Substitutions in an antibody Fv against a PadR-type transcription regulator

The Fv covers a surface of its target, a PadR N-terminal domain-containing transcription regulator, where a loop runs between helices and beside a strand. Acidic side chains there surround a patch of proline and tyrosine.

Target: MTREHTSSSEYAEQLATQLRKGFLAYCVLKTCSHEPKYTSDIITQLRDAELVVVEGTIYPLLSRLQKDGLLSHEWQESEHGPPRKYYKTTDFGDEVVTQVGKKIAALTATMKKL

Starting Fv: VH: QVQLQESGPGLVKPSETLSLTCTVSGFSVSSYAWHWVRQAPGKGLEWLGVISKSGSTKYNTPFTSRLTISVDTSKNQFSLKLSSVTAADTAVYYCARSLSGRFDHWGQGTLVTVSS VL: EIVLTQSPDFQSVTPKEKVTITCRASQSVSENLHWYQQKPDQSPKLLIKHVSTLESGIPSRFSGSGSGTDFTLTINSLEAEDAATYYCQQRRTGPATFGQGTKLEIK

Structures and binding effects alike are computed predictions, not measurements. Numbering is sequential along each chain rather than by an antibody scheme. Binder residues are marked heavy or light, and unmarked residues are the target's. Each design is made from the reference, the best design so far, which changes only where stated.

The first design, heavy K53T, replaces a CDR-H2 lysine that lies against P36 and K88, hydrogen-bonds to T89, forms a salt bridge with D94 and pairs its backbone with that of H34. Carrying threonine, the Fv is predicted to bind worse than the reference. Its pose is uncertain, but a short, neutral side chain probably cannot replace lysine's links to T89 and D94.

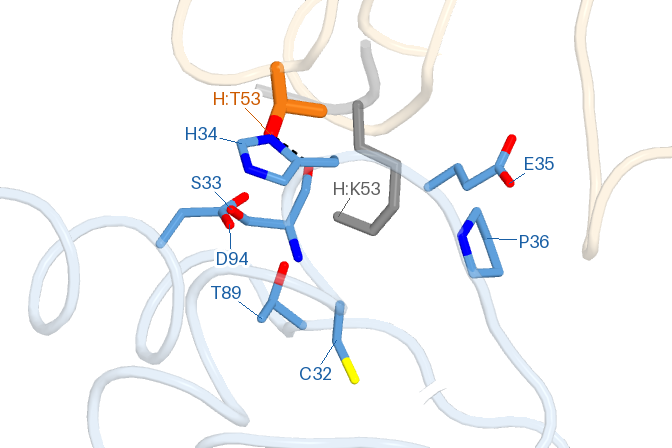
Heavy K53T, with the old side chain gray, the new one orange and target residues, including H34, T89 and D94, blue. The close-ups each come from a single predicted structure, whose polar contacts are dashed; the description keeps to bonds found in a majority of the models.

Heavy Y32N changes a CDR-H1 tyrosine that rests on P36 and hydrogen-bonds to Y86. With asparagine in place, modeled binding is weaker. No reliable pose emerges, though losing the ring that covers P36 is a plausible cause.

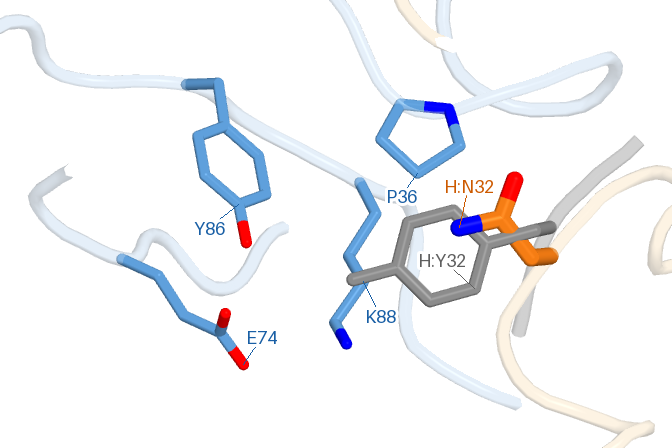
Heavy Y32N near P36 and Y86.

Heavy S100N alters a CDR-H3 serine that hydrogen-bonds to D41 and to the backbone at P36 and Y38. Should it be adopted, the target is expected to be held far more weakly. The new contacts are unresolved, but serine's niche may have no room for a larger group.

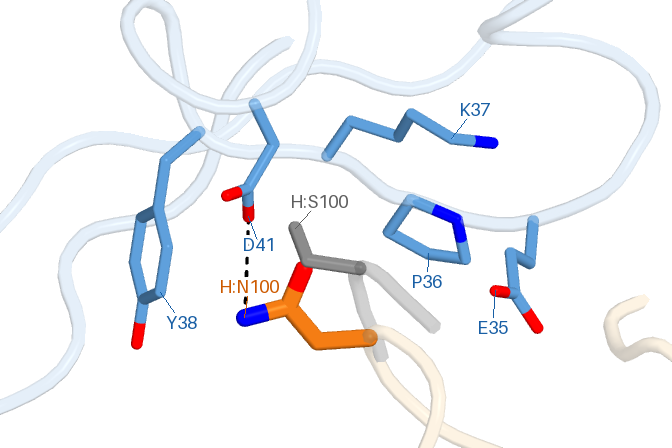
Heavy S100N beside P36, Y38 and D41.

Heavy S52N, in CDR-H2, replaces a serine lying against H34. For this variant, predicted affinity stays about level. Asparagine also lies against H34, apparently serving the same purpose.

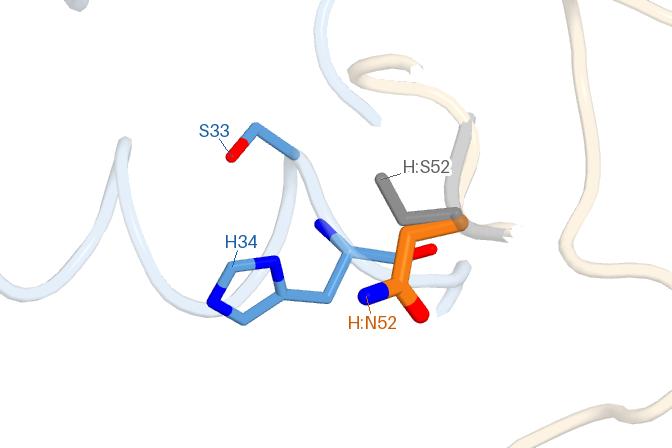
Heavy S52N with S33 and H34.

Heavy S31I changes a CDR-H1 serine that only grazes P36 and K88. The substitution seems to hurt modeled binding. The variant cannot be placed reliably, and serine's faint contacts do not explain the loss.

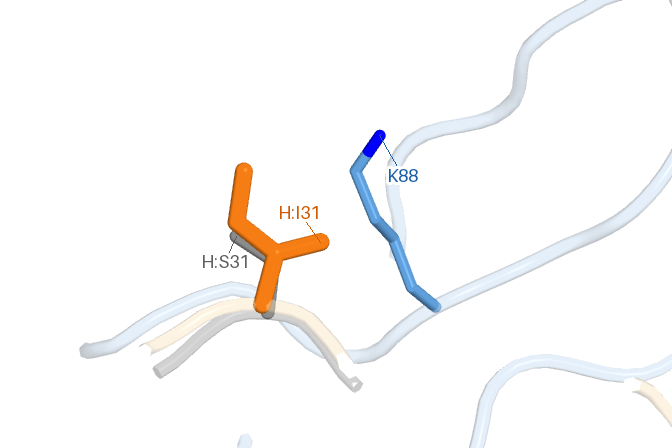
Heavy S31I near K88.

Heavy S100Y returns to the serine bonded to P36, Y38 and D41. Carrying tyrosine, the Fv is predicted to bind far worse. Although the pose is uncertain, the similar result with asparagine suggests a size limit that hydrogen-bonding ability cannot offset.

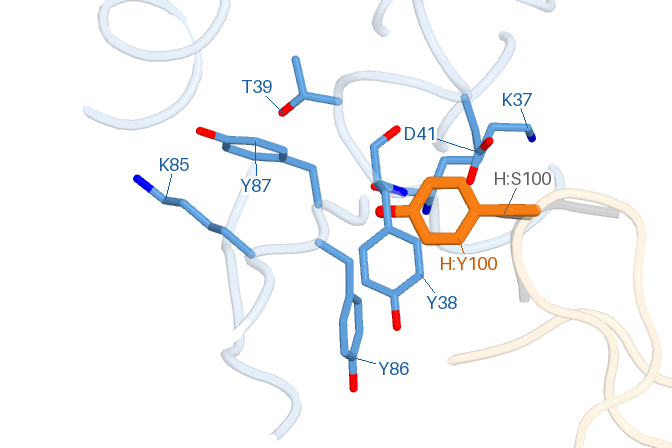
Heavy S100Y laid onto the reference pose, with Y38, D41 and Y86.

Light S30M replaces a CDR-L1 serine in marginal contact with D48. With methionine in place, computed binding is about the same. Methionine also just brushes D48, so this position probably contributes little.

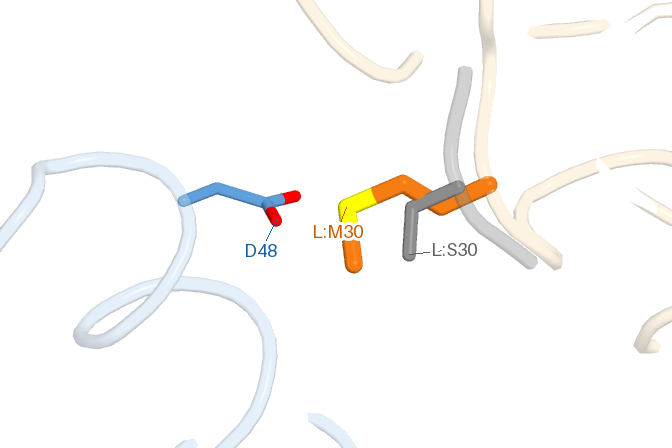
Light S30M near D48.

Light H50E changes a CDR-L2 histidine hydrogen-bonded to D41. Should it be adopted, the target is expected to be held about as tightly. Glutamate forms a salt bridge with R84 but sits near the negative D41, and attraction and repulsion may cancel.

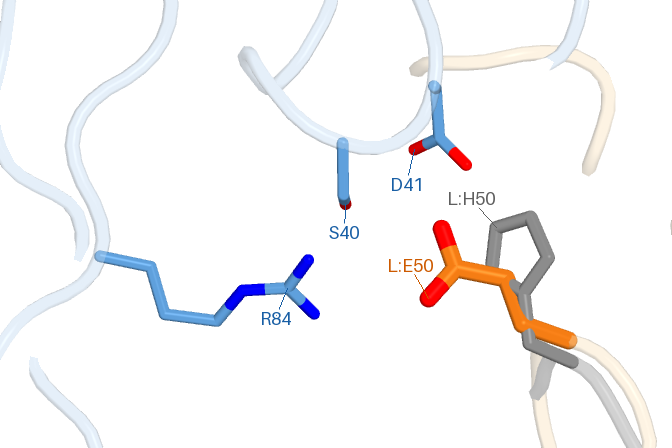
Light H50E with S40, D41 and R84.

Heavy A33G removes a CDR-H1 methyl group resting on E35. Predicted affinity remains roughly level with the reference. Glycine only skims H34 and E35, suggesting that the methyl contact is dispensable.

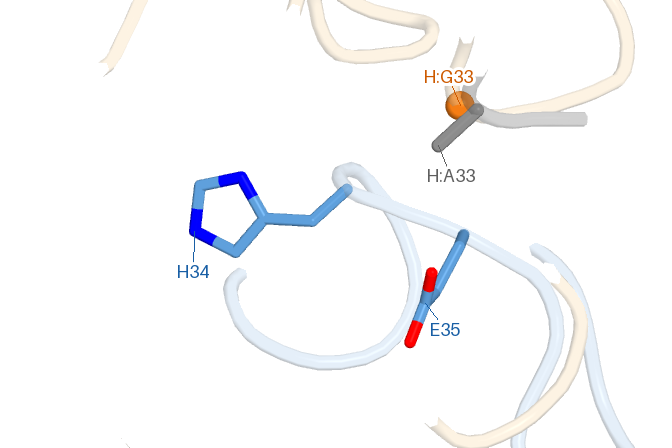
Heavy A33G beside H34 and E35.

Heavy K53R keeps the positive charge at the position that engages T89 and D94. The change appears to weaken predicted binding. There is no dependable pose, but since both threonine and arginine fall short, lysine's shape and reach probably matter along with any effect of charge.

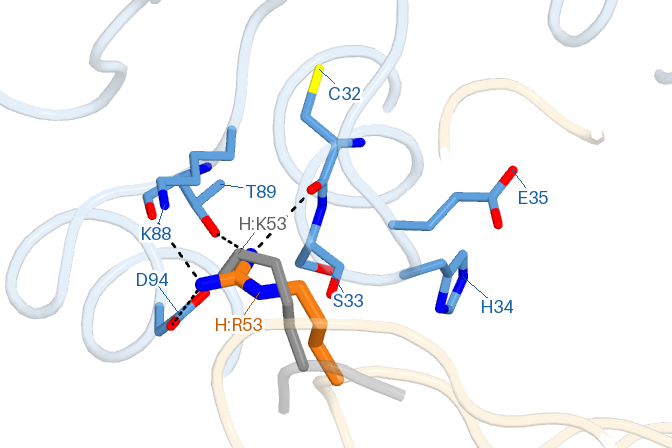
Heavy K53R with K88, T89 and D94.

Heavy A33H enlarges the alanine beside E35. Carrying histidine, the Fv binds far worse in the model. Its placement is unresolved, but the tolerance of glycine suggests a space that admits only small residues.

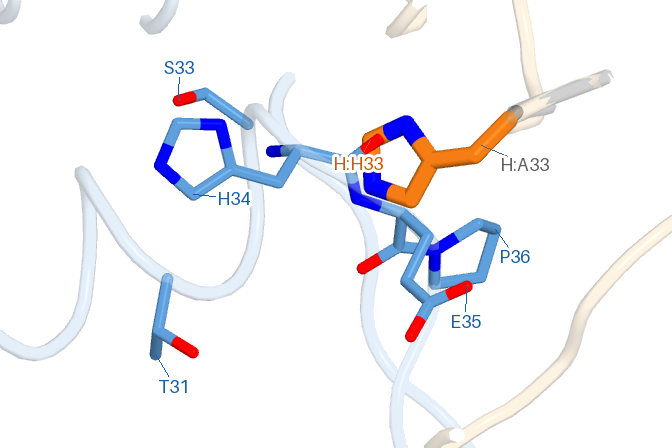
Heavy A33H laid onto the reference pose, with H34, E35 and P36.

Heavy L99W replaces the CDR-H3 leucine nestled against P36, Y38 and Y86. With tryptophan in place, predicted binding is much weaker. No trustworthy pose is available, but the rigid indole may be too large for this hydrophobic patch.

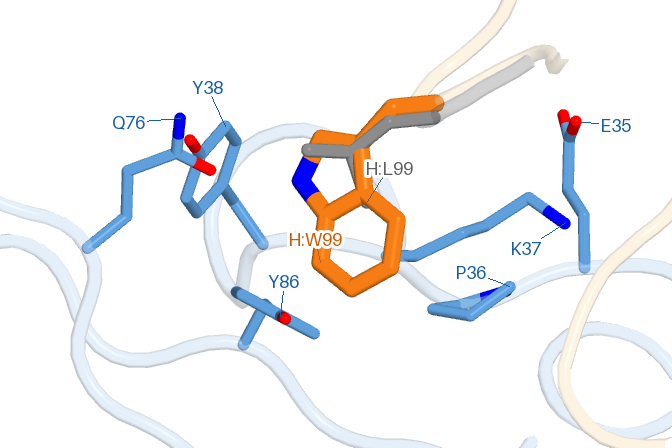
Heavy L99W laid onto the reference pose, with P36, Y38 and Y86.

Light R92K changes a CDR-L3 arginine that lies against D48 and forms a salt bridge with it. Should lysine be adopted, the expected hold on the target is about equal. Lysine keeps the packing without the bridge, which therefore seems to add little.

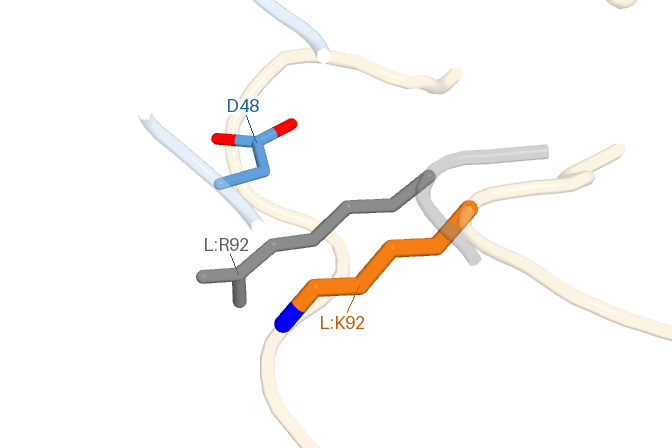
Light R92K beside D48.

Light S56N replaces a CDR-L2 serine that scarcely reaches E79. For this variant, predicted affinity rises, and it becomes the reference. Asparagine hydrogen-bonds to the backbone of E77 and E79 and rests against S78 and E79, while heavy Y32 gains a hydrogen bond to E74. The longer amide side chain probably secures a target loop that serine leaves largely unengaged.

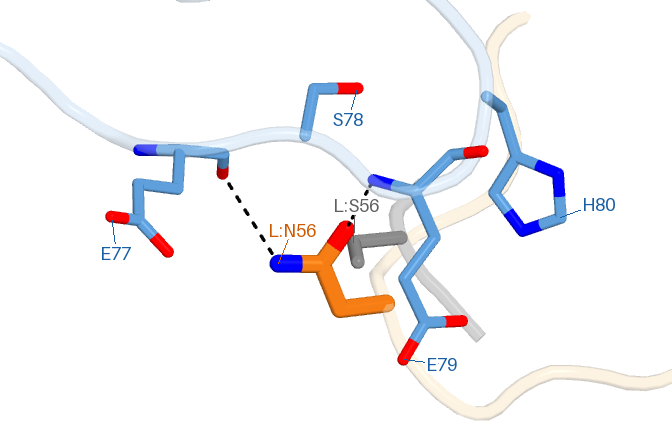
Light S56N with E77, S78 and E79.

Heavy R102L changes a CDR-H3 arginine that lies on Y38 and forms a salt bridge with D41, close to the positive R84. The substitution seems to help computed binding and joins light S56N in the reference. Leucine itself hardly meets Y38, but heavy S100 and light H50 now pack against that ring. Light K49 gains a hydrogen bond to Q76, and heavy Y32 loses its bond to E74. Relief of repulsion and closer packing by neighbors may outweigh the lost salt bridge.

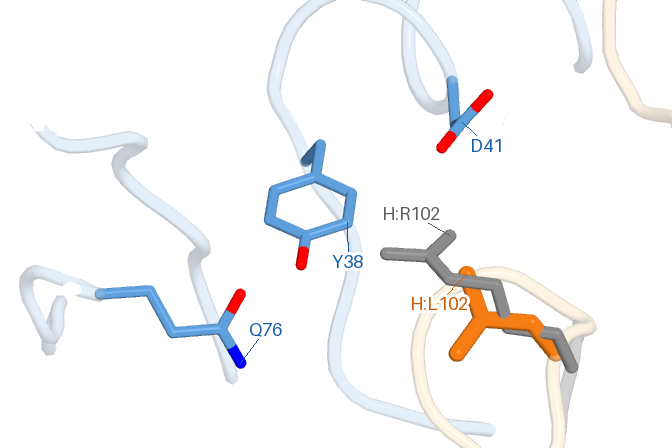
Heavy R102L with Y38, D41 and Q76.

Light T53W replaces a CDR-L2 threonine that has no persistent target contact. Carrying tryptophan, the Fv is predicted to bind better, and this design becomes the reference. The indole lies against Y38 and R84, although heavy A33 loses its packing on E35 and light H50 loses a hydrogen bond to R84. A broad aromatic ring suits both tyrosine and arginine, and here it probably fills unused space.

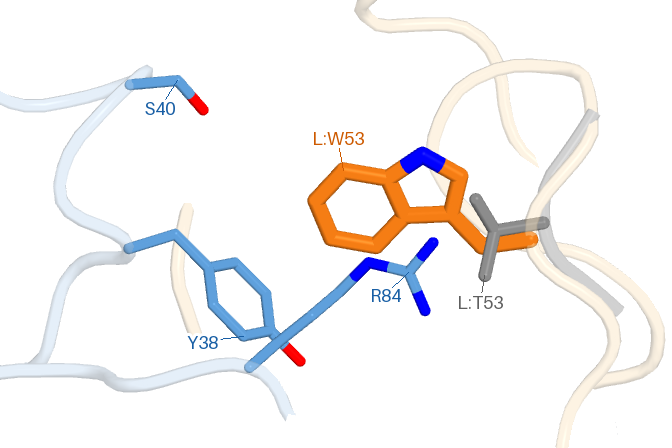
Light T53W with Y38, S40 and R84.

Heavy K53T is now made in this reference, where the lysine lies against S33 and H34 and retains its bonds to the H34 backbone, T89 and D94. With threonine in place, modeled binding is again weaker. Threonine hydrogen-bonds to the S33 backbone but makes none of lysine's bonds. Heavy Y32 gains a hydrogen bond to K88 and heavy A33 regains its contact with E35, apparently too little to compensate.

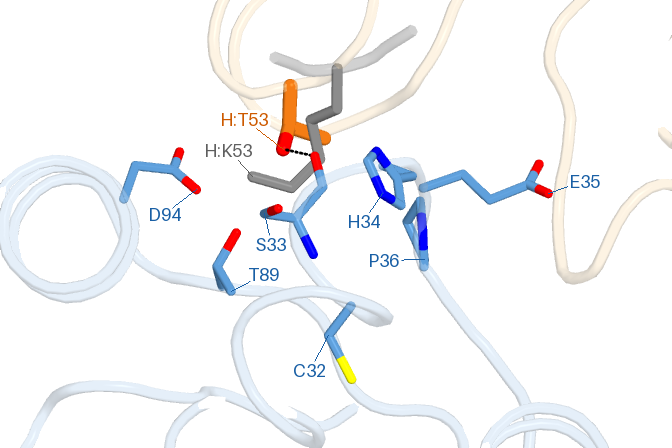
Heavy K53T with S33, H34, T89 and D94.

The best design overall is light S56N + heavy R102L + light T53W. It is predicted to bind far better than the starting Fv, and its interface is modeled with confidence.

Final Fv: VH: QVQLQESGPGLVKPSETLSLTCTVSGFSVSSYAWHWVRQAPGKGLEWLGVISKSGSTKYNTPFTSRLTISVDTSKNQFSLKLSSVTAADTAVYYCARSLSGLFDHWGQGTLVTVSS VL: EIVLTQSPDFQSVTPKEKVTITCRASQSVSENLHWYQQKPDQSPKLLIKHVSWLENGIPSRFSGSGSGTDFTLTINSLEAEDAATYYCQQRRTGPATFGQGTKLEIK

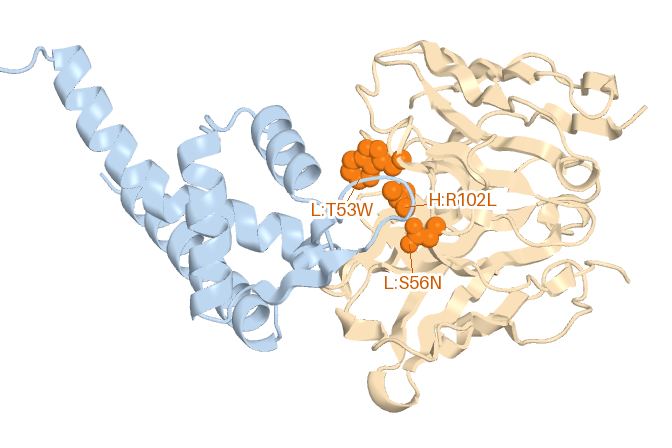
The final complex, with the target pale blue, the binder pale orange and the side chains that differ from the start as orange spheres.

The predictions favor a binder that fits closely along the target from S33 to D41. Heavy Y32 supplies an aromatic ring over P36, heavy L99 a medium-sized hydrophobic group among P36, Y38 and Y86, and heavy S100 a small hydroxyl side chain beside D41. Heavy K53 provides the lysine that reaches T89 and D94. Heavy S98, heavy G101 and light R91 make polar contacts with E35, though their importance is untested.

Around this core, predicted binding benefits from an amide at light 56 for the backbone of E77 and E79, a large aromatic at light 53 for Y38 and R84, and neutral leucine in place of arginine at heavy 102. Heavy 52 and light 30, 50 and 92 accept the substitutions tried without clear gain. The models disfavor added bulk at heavy 33, 99 and 100, isoleucine at heavy 31, and loss of the heavy 32 ring or the heavy 53 lysine. They also suggest caution with charges between D41 and R84, where attraction to one can bring repulsion from the other.